# Mutational analysis of a minibinder against a bacterial HicB family protein

The target was a bacterial HicB family protein, or possibly one domain of it, with the sequence: MRYKGYTGVVELDEGQGVLFGRVAGLRDVITFQGASVAEAVRAFHESVDDYLDFCASRGEPPQKAYSGRLVVRIDPRLHGELAVRAEASRMSLNALIEKSLETAVRPPAAESPPPPAVKSRPRTKRATR

The starting design was an 82-residue minibinder with the sequence: GRIHLRFTEDDDGNATVRIVWDDGRQRLDLTVPLPASLSLAEEQAEVSRQARAAVEALGDEDLLRRVMALIEYHFRMVAASQ

Predicted complex (target, then binder):
């Protein structure tokens, strides 16, 4: 469920007969509970409003549900290869990773045979290394 | 009723938990400060202790069960995020 740009994730607890939920994609942990779907939705909305009011009271911008920050664990050899390629291309590791991930979320072309999967977008600036 | 719980942590590692219950008839609004020196288990114990005391004063056994269940769920989510 979504509210003011935030996503709520809900699960049923059969033992307690309630719905538990949390606001996804925040570093802070926000949870809620309702005895029905309607109550869980209201609890989610109130959780988001409370978080926004808290941030406003501190003069701090609220974290977005998908802030663009994530922590991943990857093969150390892949990490090293990405770092070398980023340096060779005169771009940050973060920029190279983001560019690569854009390709991953874009679906292949239509029902026609897809273009070669290994081709990436052309780089406008390529370092000679 | 509906319950929500917010856990926030400052840059020094001090945390605050806010628990809000509202059933249209009565409202619980509890804030628990948690010093950075507490372990996660100690934080959960302190939140549980203060929430139990506040809810027992209201005399509502169903509310107590639901609040304690949410605290347990919440600290499971905190542990999973670490």
């Amino acid at each position: 469920m979504r509210y003011k740009g935030y996503t709520g994730v809900v699960e049923l607890d059969e033992g307690q007969g309630v719905l538990f939920g949390r606001v996804a994609g925040l570093r802070d942990v926000i949870t809620f509970q309702g005895a029905s779907v309607a109550e869980a939705v209201r609890a989610f909305h109130e959780s988001v409003d409370d978080y926004l009011d808290f941030c406003a009271s501190r003069g701090e911008p609220p974290q977005k549900a998908y802030s663009g920050r994530l922590v991943v664990r990857i093969d150390p050899r892949l990490h090293g290869e990405l770092a070398v390629r980023a340096e060779a291309s005169r771009m940050s590791l973060n920029a190279l990773i983001e560019k690569s991930l854009e390709t991953a979320v874009r679906p292949p072309a239509a029902e026609s045979p897809p273009p070669p999967a290994v081709k990436s977008r052309p780089r406008t600036k390529r370092a000679t290394r | 009723g509906r319950i929500h719980l917010r856990f926030t942590e400052d840059d020094d590692g001090n945390a605050t938990v806010r628990i809000v219950w509202d059933d249209g008839r009565q409202r619980l609004d509890l804030t628990v400060p948690l010093p950075a020196s507490l372990s996660l288990a100690e934080e959960q114990a302190e939140v549980s202790r203060q929430a139990r005391a506040a809810v027992e004063a209201l005399g509502d056994e169903d509310l107590l069960r639901r609040v304690m269940a949410l605290i347990e769920y919440h600290f499971r989510m905190v542990a999973a995020s670490q």

The site centred on a target strand running from Val29 to Gly34, which paired with the binder's first strand through backbone hydrogen bonds. On one side, the binder's second helix covered target Phe20, Val29 and Thr31. On the other, a target helix presented the acidic Glu39, Glu46 and Asp50 alongside Tyr51 and Phe54. All structures and outcomes were computed, and none was confirmed by experiment.

## 1. L5I

Binder Leu5, in the first strand, shared a backbone hydrogen bond with target Thr31. Predicted affinity went up with L5I, and this mutant became the current lead. Ile5 kept the bond, although binder Leu70 lost its packing against target Thr31 and binder Arg76 its salt bridge to target Glu11. The contacts did not explain the gain, but β-branched isoleucine may have stabilised the strand.

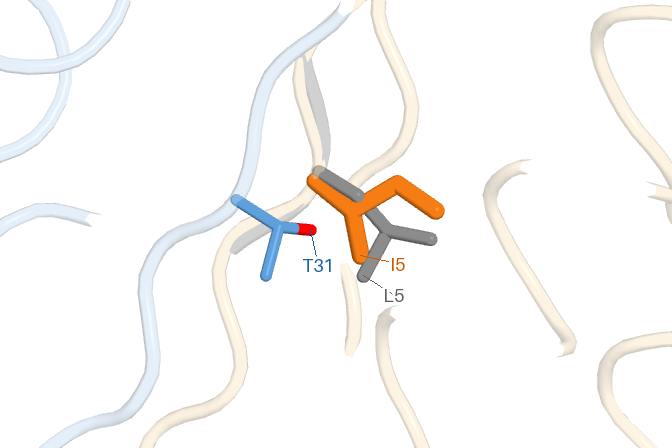
L5I beside target Thr31, with the old side chain in gray, the new one in orange and the target in blue. The close-ups each come from a single predicted structure, whose polar contacts are dashed; the text follows the consensus of the predictions, so the two can differ.

## 2. H4Y

H4Y replaced a first-strand histidine that lay against target Phe32, Glu46, Ser47 and Asp50. Next to the current lead, this mutant was predicted to bind far worse. It could not be placed reliably on the target, so its contacts were unknown. The larger ring may not have fitted between the target's strand and helix.

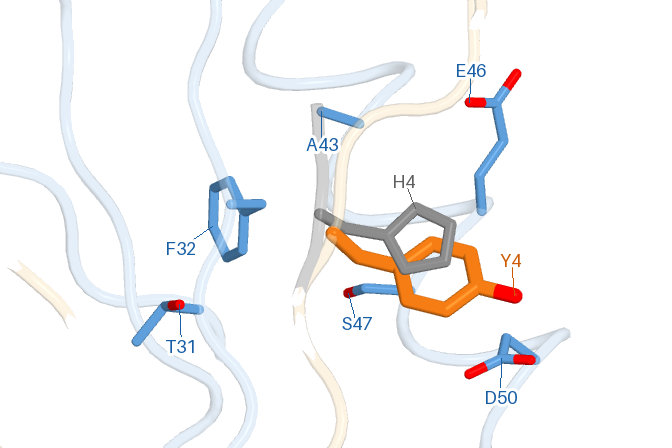
H4Y laid onto the earlier pose, with target Thr31, Phe32, Ala43, Glu46, Ser47 and Asp50.

## 3. Y73M

Binder Tyr73, in the second helix, rested on target Glu11, Phe20 and Thr31. In short, Y73M was expected to weaken binding greatly. Met73 retained only Phe20, and binder Phe7, Arg66 and Met77 lost their packing against target Val29, Gln33 and Thr31, respectively. A flexible chain probably could not replace the broad aromatic ring.

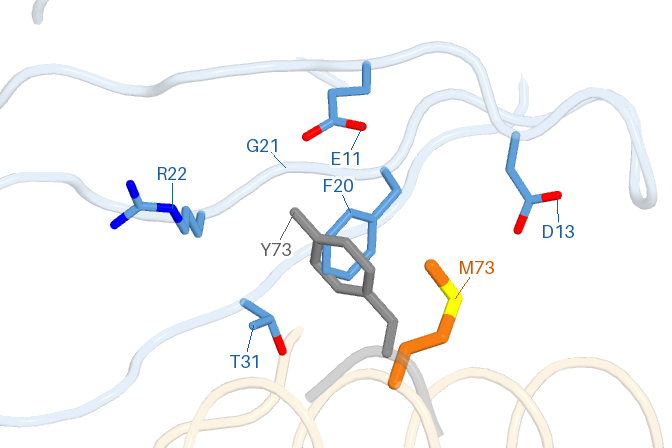
Y73M with target Glu11, Asp13, Phe20, Gly21, Arg22 and Thr31.

## 4. Y73L

Y73L put leucine in place of the same tyrosine, over target Glu11, Phe20 and Thr31. Predicted affinity went down. Leu73 also reached only Phe20, while binder Phe7 and Met77 again lost their packing. Together, the two substitutions suggested that hydrophobicity alone was insufficient, and that tyrosine's shape, reach or hydroxyl mattered.

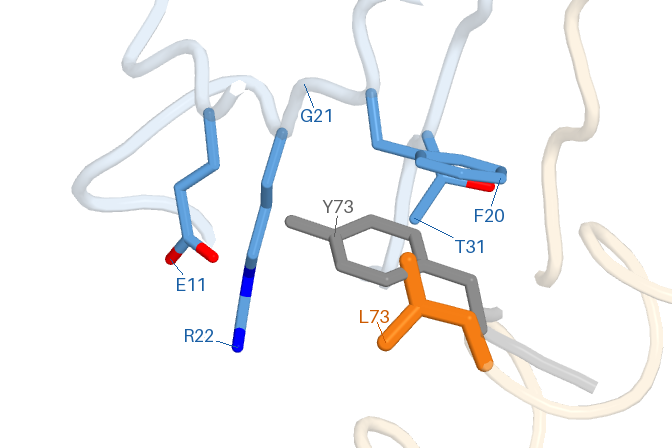
Y73L with target Glu11, Phe20, Gly21, Arg22 and Thr31.

## 5. R18K

Binder Arg18, in the second strand, lay against target Asp50 and formed a salt bridge with it. Compared with the current lead, the R18K mutant was predicted to bind worse. Lys18 kept both interactions, leaving no obvious cause. Arginine's planar guanidinium group may have engaged the carboxylate with better geometry than lysine's amine.

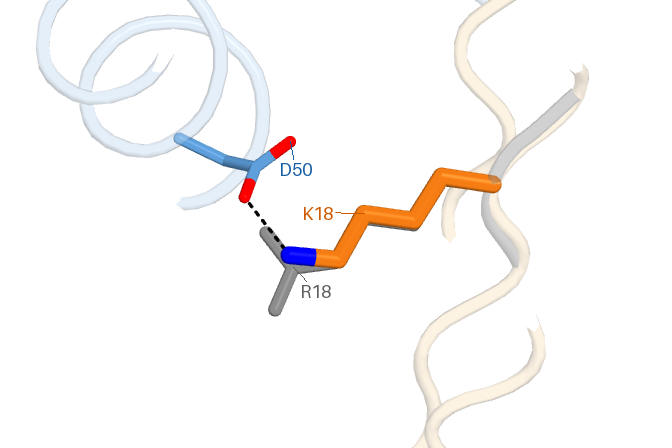
R18K beside target Asp50, with the old binder laid onto the new pose.

## 6. R65K

Binder Arg65, in the second helix, only grazed target Gln16. The prediction for R65K, in brief, was much weaker binding. Lys65 made no lasting contact, the binder shifted on the target, and its Phe7 no longer packed against target Val29. So marginal a contact hardly explained the loss, and arginine may have supported the binding arrangement indirectly.

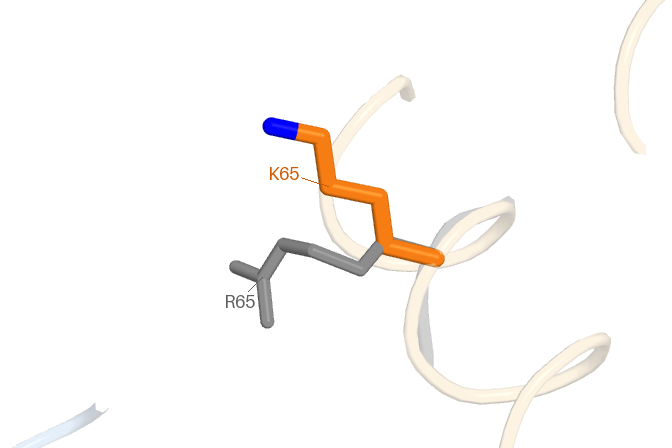
R65K with the old binder laid onto the new pose and no target residue near enough to draw.

## 7. V78F

Binder Val78, late in the second helix, sat against target Val29. With V78F, predicted affinity fell sharply. No dependable bound arrangement emerged. A plausible reading was that the space beside Val29 suited a compact hydrophobic group and could not take a phenyl ring.

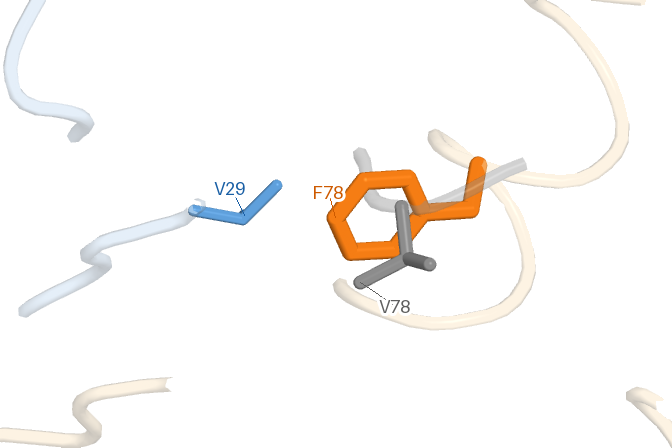
V78F laid onto the earlier pose, beside target Val29.

## 8. F7M

Binder Phe7, in the first strand, packed against target Val29 and shared a backbone hydrogen bond with it. Next to the current lead, the F7M mutant was predicted to bind better, and the mutation was carried forward with L5I. Met7 kept the bond but lost the packing, while binder Ala69 gained contact with target Gln16. The slimmer, more flexible side chain may have let the helix settle more favourably.

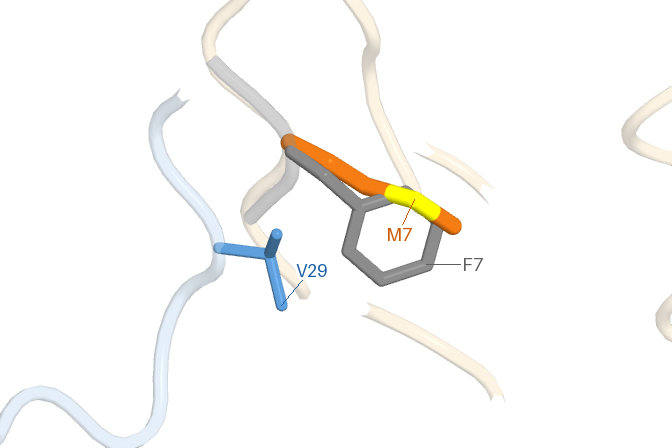
F7M beside target Val29.

## 9. R76K

Binder Arg76, in the second helix, by now only brushed target Glu11. In short, R76K was expected to leave binding unchanged, and it was not retained. Lys76 had no stable partner on the target, although binder Tyr73 gained a hydrogen bond to Glu11. The arginine's contact therefore seemed dispensable.

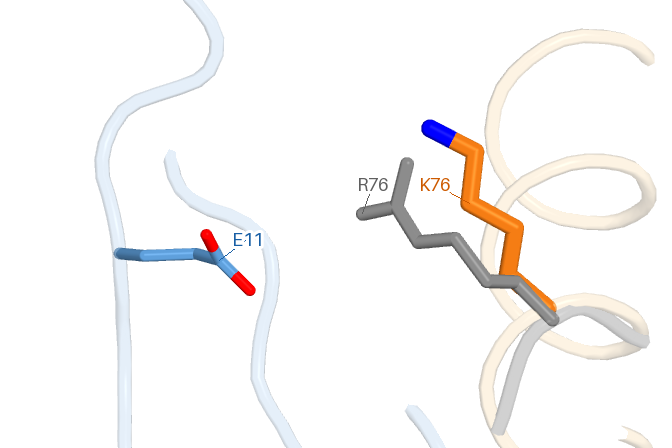
R76K beside target Glu11.

## 10. S81M

Binder Ser81, at the end of the second helix, made glancing contact with target Val29. Predicted affinity stayed flat with S81M, and the lead kept its serine. Met81 reached target Arg27 and lay against it, but this peripheral contact was perhaps too exposed to add much.

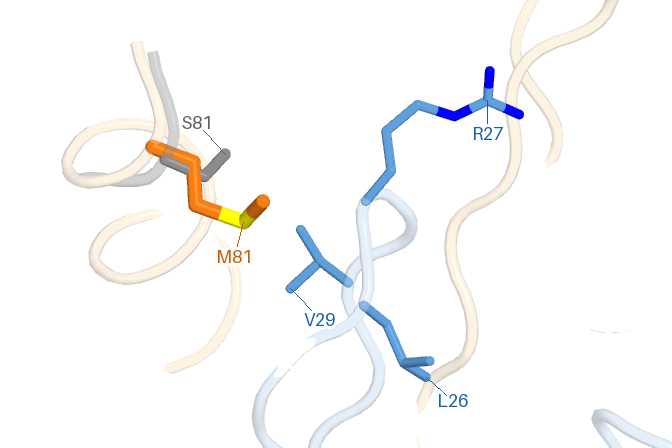
S81M with target Leu26, Arg27 and Val29.

## 11. R2H

Binder Arg2, in the N-terminal loop, lay along target Arg42, Ala43 and Glu46, forming a salt bridge with Glu46 close to the like charge of Arg42. The R2H mutant was predicted to bind as well as the current lead, and was not adopted. His2 kept the packing and hydrogen-bonded to Glu46. Binder Leu70 regained target Thr31, while binder Ala69 lost target Gln16. Reduced repulsion may have offset the lost salt bridge.

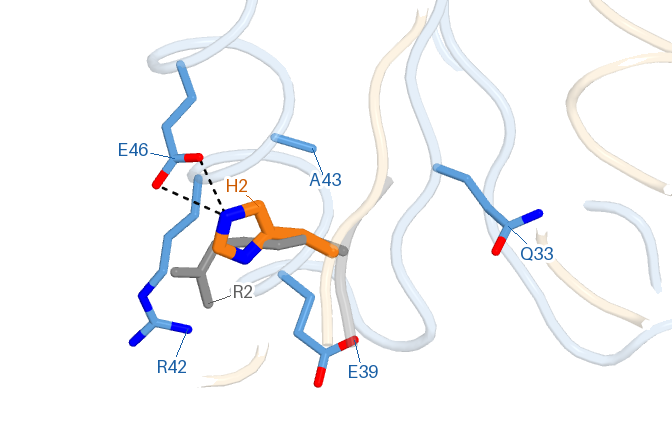
R2H with target Gln33, Glu39, Arg42, Ala43 and Glu46.

## 12. A69S

Binder Ala69, in the second helix, touched target Gln16 and Phe20. The prediction for A69S, in brief, was little change in binding, so alanine stayed. Ser69 remained against Phe20 and formed hydrogen bonds to target Gln16 and Gln33. These may only have repaid the cost of removing water from the hydroxyl.

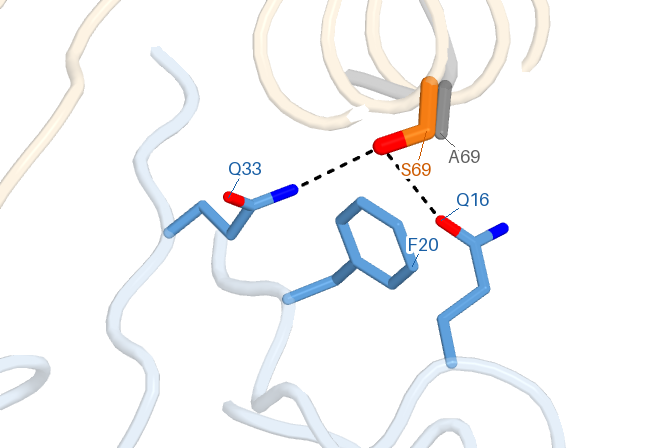
A69S with target Gln16, Phe20 and Gln33.

## 13. V78F with Met7 present

V78F was introduced again, now into the lead carrying F7M, where binder Val78 still rested on target Val29. Predicted affinity dropped steeply. Once more the mutant had no reliable placement, suggesting that the change at position 7 had not made room for a ring here.

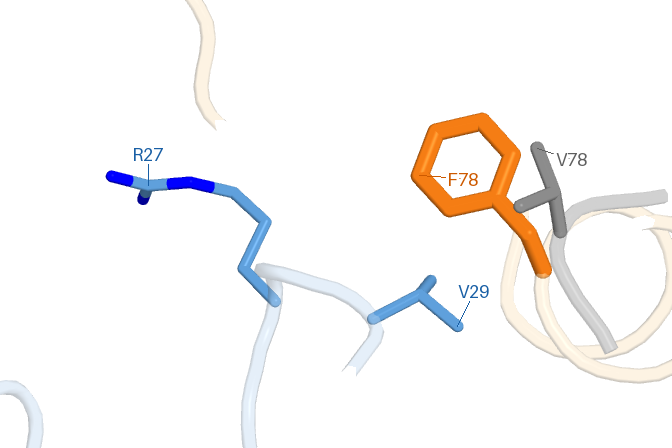
V78F laid onto the earlier pose, with target Arg27 and Val29.

## 14. M77V

Binder Met77, in the second helix, lay across target Arg22 and Thr31. Beside the current lead, the M77V mutant was predicted to bind about equally well, and it was set aside. Val77 kept both contacts and added target Val29. This patch apparently accepted either a long or a branched hydrophobic side chain.

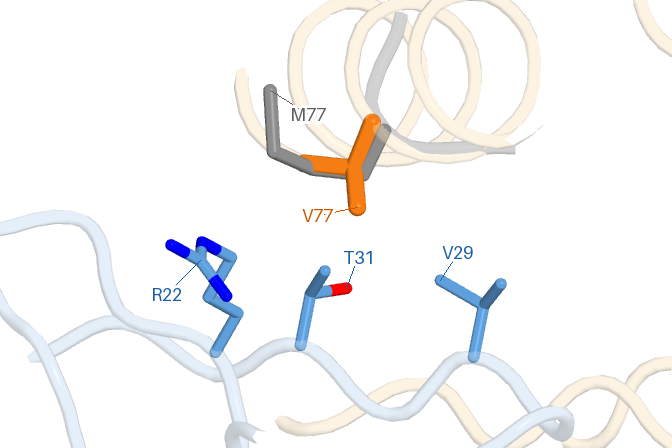
M77V with target Arg22, Val29 and Thr31.

## 15. R2N

R2N removed the loop arginine that touched target Arg42 and Ala43 and paired with Glu46. In short, no real change in binding was expected, and the lead stood. Asn2 packed only against Ala43. Binder Arg66 gained a salt bridge to target Glu39, while binder Ile3 lost its packing against target Gln33. Gains and losses probably cancelled.

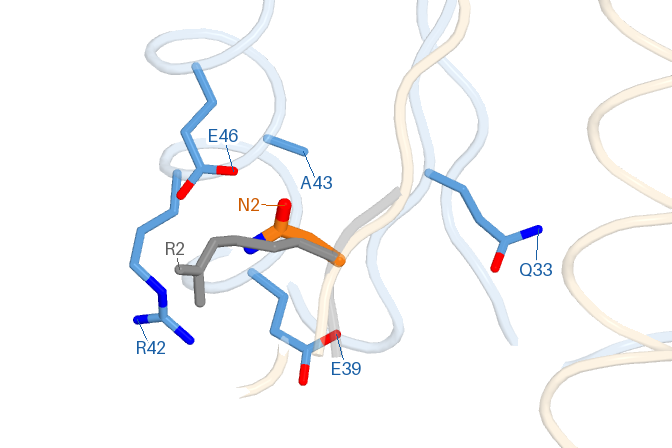
R2N with target Gln33, Glu39, Arg42, Ala43 and Glu46, the old binder laid onto the new pose.

## 16. R2G

R2G removed altogether the side chain that had met target Arg42, Ala43 and Glu46. Predicted affinity went up, and the mutation joined L5I and F7M in the current lead. Gly2 only skimmed target Gln33, Glu39 and Ala43, and binder Arg66 gained the salt bridge to Glu39. Asparagine had also removed the charge and allowed that bridge without benefit, so glycine's small size or backbone freedom may have made the difference.

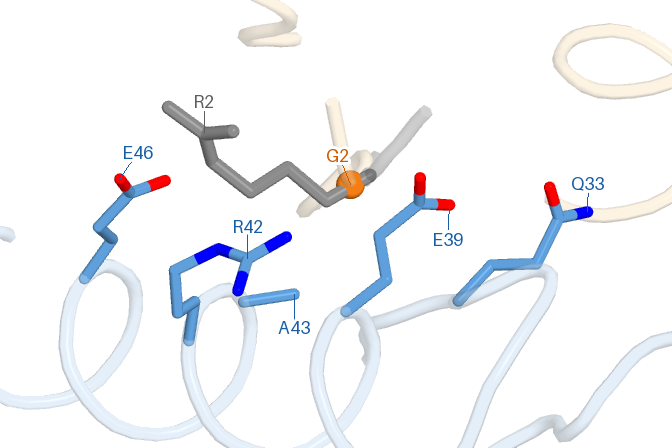
R2G with target Gln33, Glu39, Arg42, Ala43 and Glu46.

## 17. I3K

Binder Ile3, in the first strand, shared a backbone hydrogen bond with target Gln33. Next to the current lead, the I3K mutant was predicted to bind similarly, and it was not kept. Lys3 preserved the bond and lay against target Glu39 in a salt bridge. Binder His4 gained packing and a hydrogen bond with target Asp50, and binder Trp21 reached Gln33. Why these additions brought no advantage was unclear.

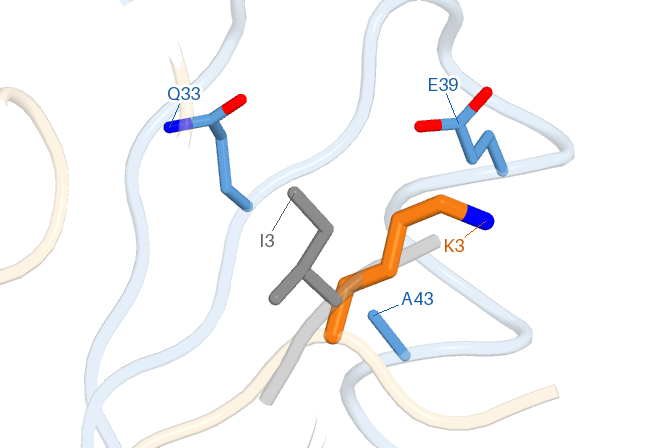
I3K with target Gln33, Glu39 and Ala43.

## 18. H4S

Binder His4 lay against target Phe32, Glu46 and Ser47. For H4S, the prediction was essentially unchanged binding, and histidine was retained. Ser4 made only faint contact with target Thr31, Phe32 and Ser47. Taken with H4Y, this suggested that the position tolerated a loss of bulk much more readily than an increase.

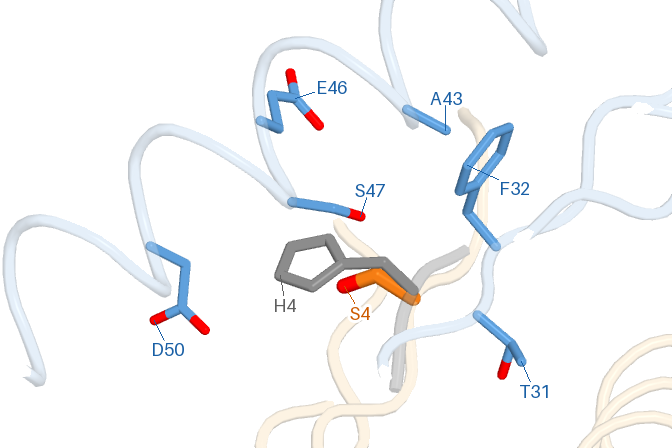
H4S with target Thr31, Phe32, Ala43, Glu46, Ser47 and Asp50.

## The best design and the target's preferences

The best design carried R2G, L5I and F7M, and was predicted to bind far better than the start. Its sequence was: GGIHIRMTEDDDGNATVRIVWDDGRQRLDLTVPLPASLSLAEEQAEVSRQARAAVEALGDEDLLRRVMALIEYHFRMVAASQ

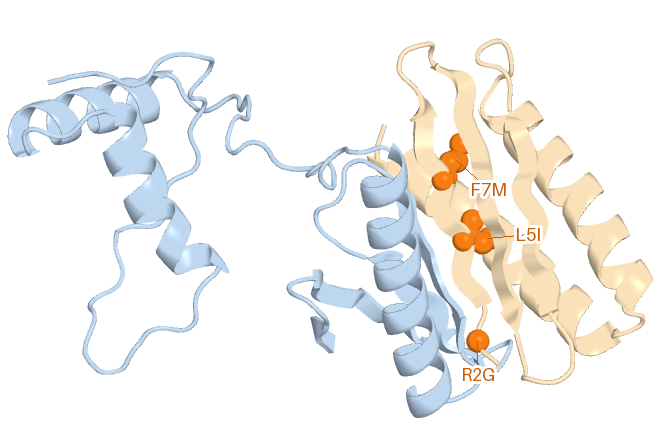
The final complex, with the target in pale blue, the binder in pale orange and the side chains that differ from the start as orange spheres.

The predictions favoured a binder strand whose residues 3, 5 and 7 paired through the backbone with target Gln33, Thr31 and Val29, with isoleucine at 5, methionine at 7 and glycine just before the strand at 2. Binder Arg6 and Arg18 met target Asp50, and binder Arg66 met target Gln33 and Glu39. Over target Phe20, Val29 and Thr31, the favoured helix offered tyrosine at 73, a compact valine at 78, a small residue at 69 and a hydrophobic one at 77, supported by Leu70 and His74. The roles of binder Arg6, Arg66, Leu70 and His74 rested on modelled contacts alone, as none was mutated.

The predictions disfavoured larger aromatic rings at binder positions 4 and 78, methionine or leucine at 73, and lysine in place of arginine at 18 or 65. Extra contacts from positions 3, 69 and 81 brought no clear benefit, suggesting that this target rewarded a well-fitted strand and helix more than additional interactions around them.